A protein surface made of short strands and loops poses a mixed chemical problem: a binder must cover its nonpolar side chains without stranding the charges and backbone groups beside them away from water. The target here was the ABC-type transport auxiliary lipoprotein component domain-containing protein from Phycisphaerales, and the binder was a 115-residue nanobody.

Target sequence: MTRMILTFLGVWTALLLSGCASDPTQGYSFASAHDSSIKTVAVPIFGNDTFHTGLELTLTEDIIKQIQNQTPWRITSPDRADAILTGDITDVRLRSLSTRTGVGFVQEMAVEITVSFDFVDNRSGRTLTSRAGYSALGAFVPANPTGERISVGYRGSAEKLATDLVGDLQSSW

Starting nanobody: EVQLVESGGGLVQTGDSLRLSCAASGSTFSSHSVAWFRQAPGKQRELVARVSRGGTTIYADFAKVRFTISRDTAKQTVYLQMSSLRPEDTAVYYCAVSGTKGYYWGQGTQVTVSS

In silico complex, binder last:
Amino acid sequence: MTRMILTFLGVWTALLLSGCASDPTQGYSFASAHDSSIKTVAVPIFGNDTFHTGLELTLTEDIIKQIQNQTPWRITSPDRADAILTGDITDVRLRSLSTRTGVGFVQEMAVEITVSFDFVDNRSGRTLTSRAGYSALGAFVPANPTGERISVGYRGSAEKLATDLVGDLQSSW
Amino acid sequence: EVQLVESGGGLVQTGDSLRLSCAASGSTFSSHSVAWFRQAPGKQRELVARVSRGGTTIYADFAKVRFTISRDTAKQTVYLQMSSLRPEDTAVYYCAVSGTKGYYWGQGTQVTVSS
């Protein structure tokens, strides 16, 4: 039993040392190695070019939550962060998605929140991701008896937008 | 191509105010974010303030009270208003724009604060 343990340790050590002669293609991901060094992110409150007061606070909080849920990144102050996400809410629209034929009710509506944003490496100044006209829909059914309020649409749109936006920040790997 | 030209630096006394200007040409504001950095002798370059395309401002802790960044999109100019200047603010101040390959830097403007 003791001799088998020593033999197993020797083989395990040799496998660890072979990493230096590994796949040369990993060296070609030099840009990815720079991006993979991002450990901290700042998300200042989004600007809001619309009349929907407070939506920027809700959206910013949802984005921070999604960064914490989807990424290993930590939230920190803008002057210390490896990368900074800034953006603005540029439009909010109410859209009709469908009307059911045959019964004449149960129209599905959606709130569409549109943003522009930039994700910038604070150290190098490199723009990692930049979008304009970036939107998501939050559906709701206002018809009685379910009578969903438009606030369901705002919440759904903000949550989906935050989810999609944070996913897009990670798409370069 | 983008070109950045800083101006407004000089020699001032402790407690004075100074306004730096950064003029840009080309497509500078299409990159959406403009920053002021500074580099004191023997130190690494550090962020002073940043303004996003939409006007969101970000300040380093040392700048939050005494400095104000602003932009005039029509003139393609970014300003740094510096108040209550101290000798430790002595540095070369750089304007920078974020781009796909990193910062586009200006030449810098010297600010010297005498005691």

All structures were computed, and every verdict on binding rests on a calculated interface score, not an experiment. Residues are numbered sequentially along each chain, not by an antibody scheme.

The first variant carried I58E in CDR2, exchanging a branched hydrocarbon for a carboxylate. The starting nanobody had no reliable placement on the target, so I58 had no assignable partners. The variant was inferior by the score. Its placement was also uncertain, leaving no contacts to explain the result, and the start remained the working design.

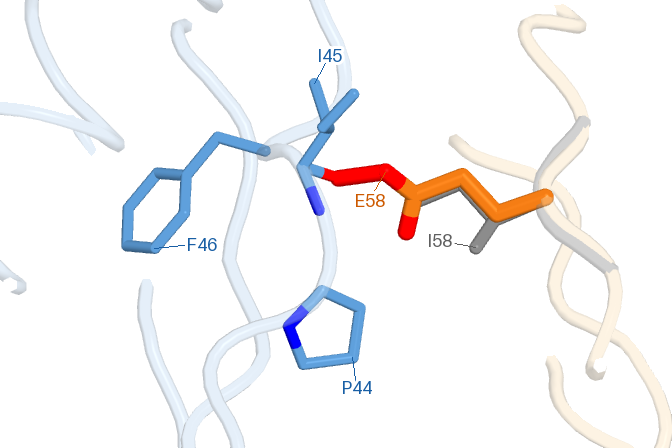
I58E near target P44, I45 and F46, with the old side chain gray, the new one orange and target residues blue. These views use one predicted model apiece and draw its polar contacts as dashes; a bond that most other predictions lack is treated as absent in the text.

Next, S98M replaced a small CDR3 hydroxyl side chain, whose contacts were unknown, with a long, flexible thioether. By the score, this was inferior to the start. No dependable binding mode emerged, so a penalty for bulk was only a conjecture.

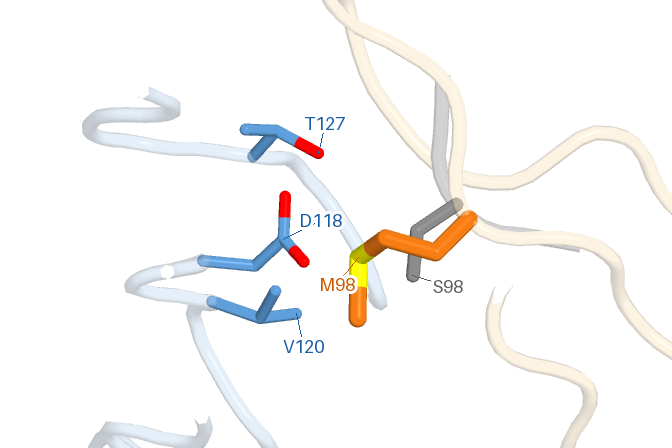
S98M with target D118, V120 and T127.

T56P put proline into CDR2 in place of a threonine with no established partners. The result was inferior by the score. Proline restricts the backbone and removes an amide hydrogen, which may have disfavored a useful loop shape, but the modelled complex was too uncertain to tell.

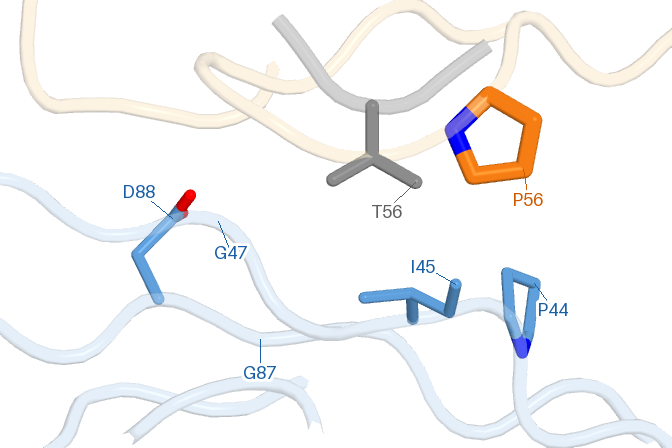
T56P with target P44, I45, G47, G87 and D88.

I58V and Y103K came together, shortening a CDR2 side chain and trading a CDR3 aromatic ring for a flexible cation. Neither original residue had defined contacts. The score judged the pair inferior to the start. The nanobody still had no settled position, and the two effects could not be separated.

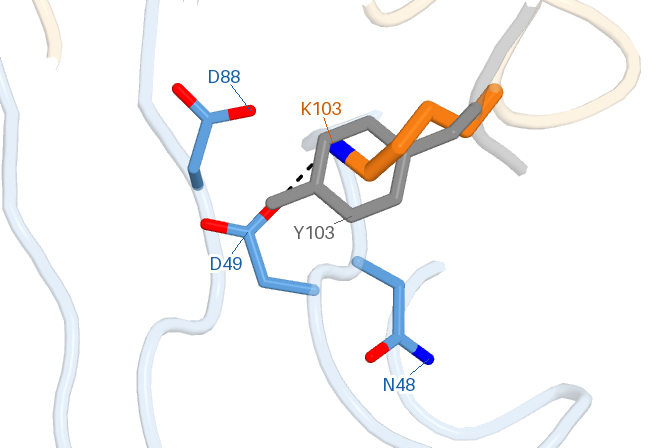
Y103K with target N48, D49 and D88.

Another pair, S52G in CDR2 and G99N in CDR3, removed a side chain from one loop and added one to the other, again at positions without known partners. This variant was inferior by the score. It gave no trustworthy interface from which to read a cause.

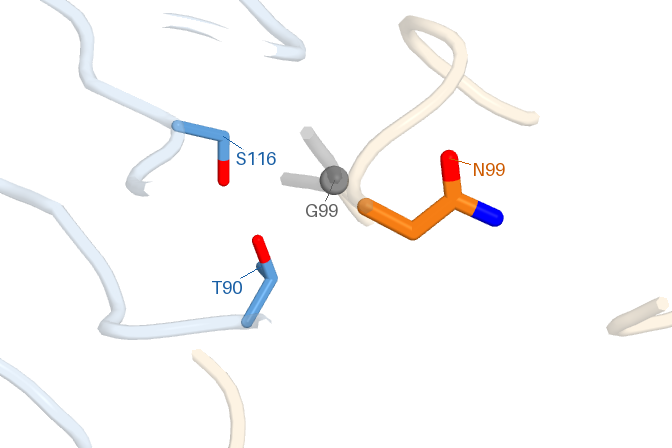
G99N with target T90 and S116.

S52F replaced the same CDR2 serine, still without assigned contacts, with a large aromatic residue. The variant was superior by the score and became the working design. The nanobody now took a definite position, with F52 resting against target I84 and T86. Residues two apart on a strand point the same way, so the isoleucine and the threonine methyl group probably offered a shared nonpolar patch that a phenyl ring could cover and serine could not.

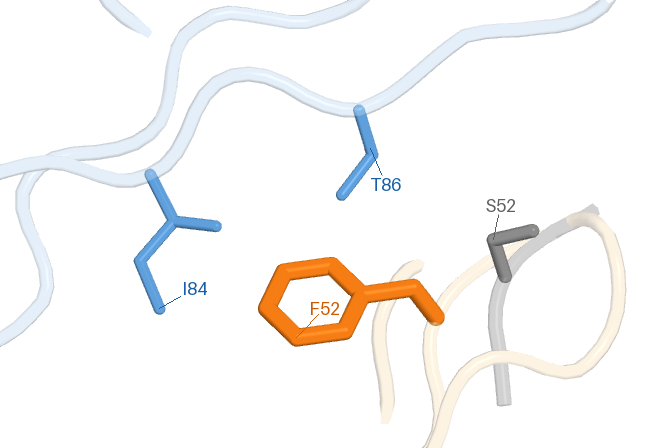
S52F with target I84 and T86.

On that background, Y103Q changed a CDR3 tyrosine that lay against target S124 and G125. It proved far inferior by the score, and the nanobody lost its defined placement. Glycine leaves a loop's backbone exposed, and a flat ring likely covered that surface better than a flexible, polar glutamine could.

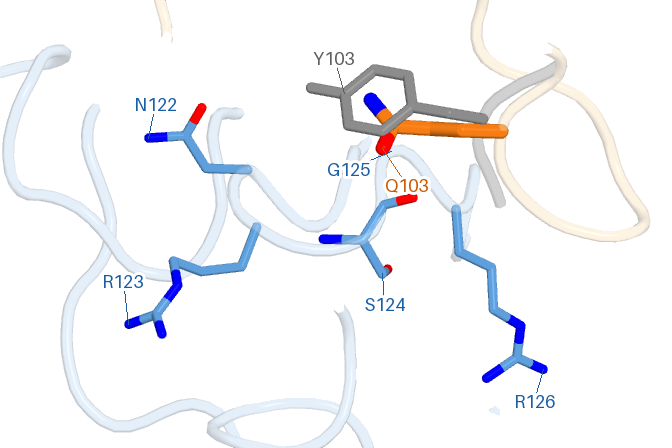
Y103Q beside the target loop from N122 to R126.

R50W and S98V altered two polar residues. R50 in CDR2 had leaned on target N122 and hydrogen-bonded to both its side chain and its backbone, while S98 had touched target G125 and bonded to its backbone. The variant was inferior to the working design by the score. No reliable complex remained. Valine has no hydroxyl, and tryptophan lacks arginine's flexible reach, so lost hydrogen bonds were a plausible cause, though neither substitution was tested alone.

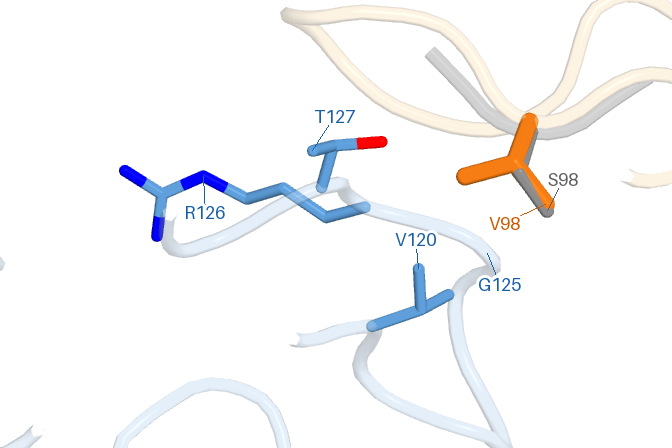
S98V with target V120, G125, R126 and T127.

G102S and Y103M changed neighbors in CDR3. G102 had only grazed target S124, G125 and R126, and Y103 had rested on the first two of these. By the score the pair was far inferior, and its position on the target was unresolved. Methionine is nonpolar but not flat, which suggested that shape mattered at 103, although serine might also have crowded the loop or disturbed a turn that needed glycine.

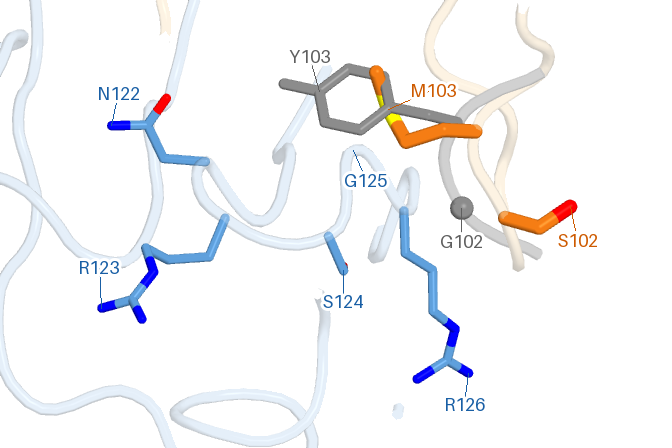
G102S and Y103M beside target residues N122 through R126.

The following variant combined G54M with Y103S. G54 in CDR2 had no persistent target partner, whereas Y103 covered target S124 and G125. This combination was far inferior by the score and could not be placed with confidence. Loss of the ring was a likely cause, consistent with Y103Q, but the added bulk at 54 may have contributed. The working design still carried S52F alone.

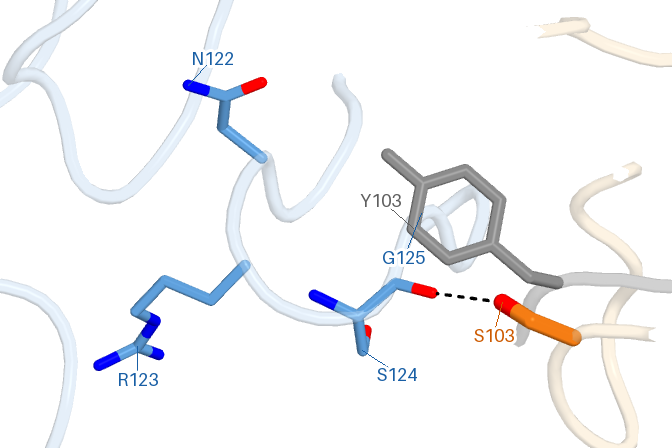
Y103S with target N122, R123, S124 and G125.

V34P in CDR1 was paired with S98T in CDR3. V34 had made no lasting contact with the target, and S98 had sat against target G125, hydrogen-bonded to its backbone. The variant was superior by the score, and both substitutions were carried forward.

The nanobody shifted on the target. P34 stayed out of steady contact, while T98 packed against target V120 and G125 without the serine's hydrogen bond. Binder F52 gained target P44 and P78, and binder R53 gained packing on G87 while losing it on D118. Binder R50 gave up its packing and backbone bond at target N122. Threonine's extra methyl group may have suited the nonpolar V120, and proline may have acted indirectly through the binder's shape. Better burial of F52 could have outweighed the lost hydrogen bonds, but neither substitution could be credited alone.

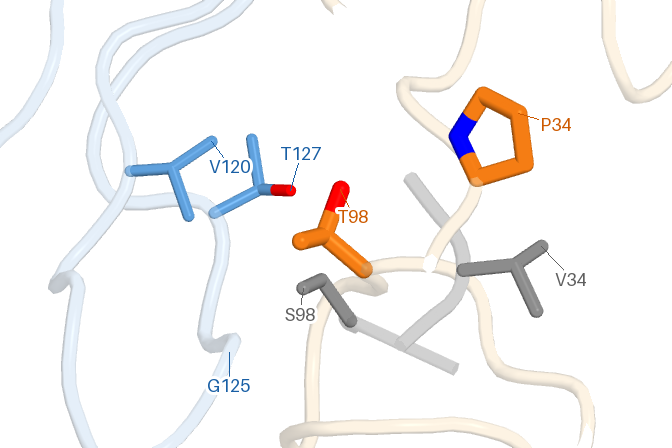
S98T and V34P, with target V120, G125 and T127.

G54A added a methyl group to a CDR2 glycine that now lightly brushed target I45, F46 and G47. The score rated it far inferior to the working design. A54 contacted target D88, while binder R53 lost its salt bridge to D88 and its packing on G87 and D88. Binder D61 also came near the like charge of target D79. Even a methyl group apparently disrupted the fit, either by taking up room or by disfavoring a backbone conformation open to glycine.

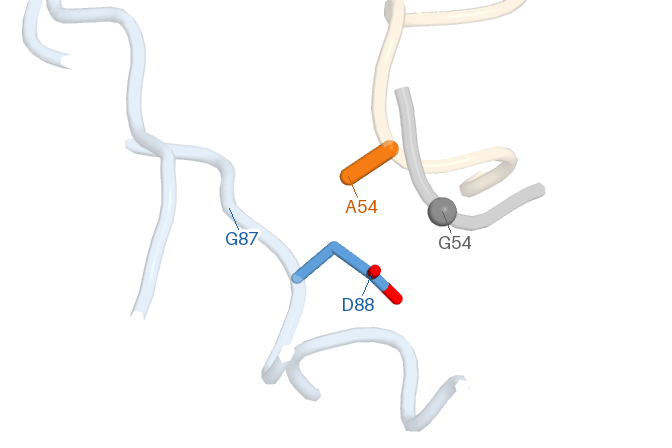
G54A with target G87 and D88.

R53S and I58E together made CDR2 more negative. R53 had stretched across target T86, G87 and D88, formed salt bridges with D88 and D118, and hydrogen-bonded to the backbone of S116. I58 had packed against target P78 and D79. The variant was superior by the score and became the working design.

S53 hydrogen-bonded to target D88, and E58 lay against target D79. These contacts did not readily explain the gain, since salt bridges had gone and two acidic residues now met. Perhaps the short serine let the loop sit closer, or avoided the cost of immobilizing and desolvating an arginine. I58E alone had been unfavorable in the starting nanobody, but that background was too different to settle its role here.

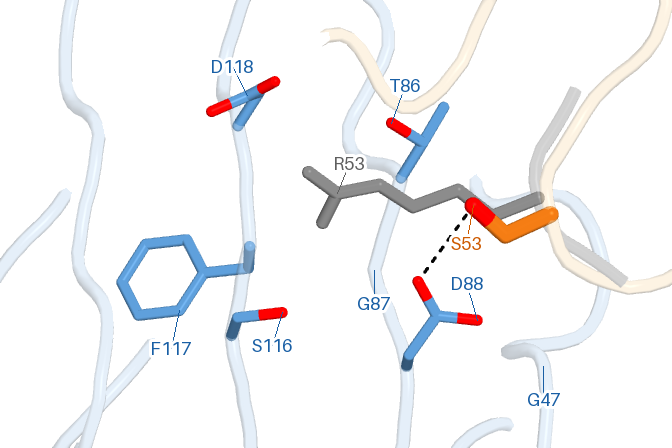
R53S with target G47, T86, G87, D88, S116, F117 and D118.

F52S and S53R returned two CDR2 positions to their starting residues. F52 had nestled among target P44, P78, I84 and T86, and S53 had hydrogen-bonded to target D88. The reversion was far inferior by the score, and no dependable placement survived. Removing the ring from its nonpolar patch was the likelier cause, because arginine at 53 had been compatible with a defined complex earlier, when F52 was present.

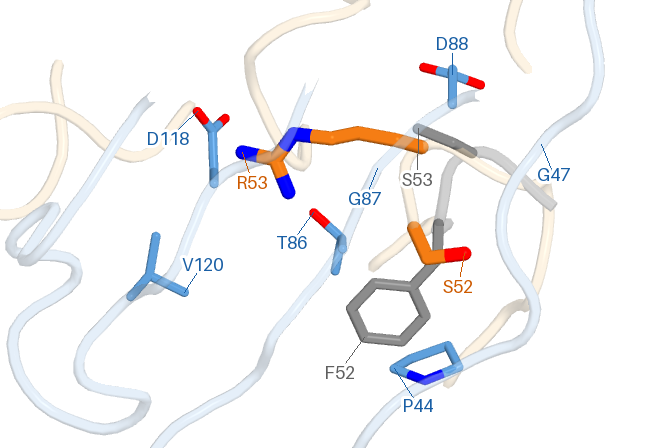
F52S and S53R with target P44, G47, T86, G87, D88, D118 and V120.

T98H and G99L enlarged adjacent CDR3 residues. T98 had touched target V120 and G125, and G99 had formed backbone-to-backbone hydrogen bonds with target G125 and T127. By the score, this variant was far inferior to the working design. Its binding mode was undefined. Backbone pairing requires close approach, which either larger side chain could have obstructed.

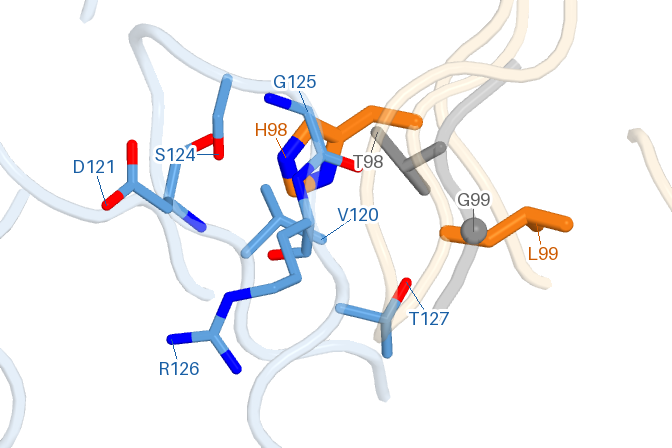
T98H and G99L with target V120, D121 and S124 through T127.

The best design overall carried V34P, S52F, R53S, I58E and S98T. It was far superior to the start by the score, and its interface was predicted with moderate confidence.

Final nanobody: EVQLVESGGGLVQTGDSLRLSCAASGSTFSSHSPAWFRQAPGKQRELVARVFSGGTTEYADFAKVRFTISRDTAKQTVYLQMSSLRPEDTAVYYCAVTGTKGYYWGQGTQVTVSS

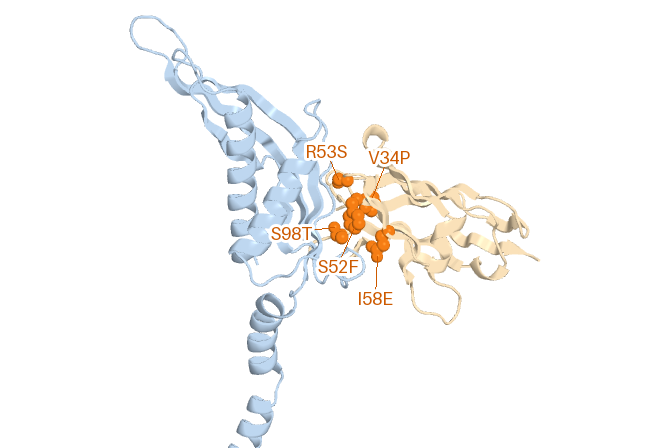
The final complex, with the target pale blue, the binder pale orange and side chains that differ from the start as orange spheres.

For this target, the predictions favored two aromatic contacts accompanied by small residues that let the backbones meet. In CDR2, that meant phenylalanine at 52 over target P44, P78, I84 and T86, serine at 53 bonding to target D88, and glycine at 54, whose backbone paired with target I45 in the final model. In CDR3, it meant a compact threonine at 98 against target V120 and G125, glycine at 99 pairing with target G125 and T127, and tyrosine at 103 covering target S124 and G125 with a backbone bond to S124.

Binder H32, never varied, lay across target T86, G87 and S116 through D118 and hydrogen-bonded to D88, while binder R50 kept a hydrogen bond to target N122. Binder P34 and E58 entered alongside T98 and S53 respectively, so the separate value of all four remained uncertain. The predictions disfavored losing the ring at 52 or 103 and adding a side chain at 54. They also disfavored variants with large residues at 98 or replacements for R50 or G99, although most of that evidence came from paired substitutions. Salt bridges to target D88 and D118 were not required for the best predicted binding.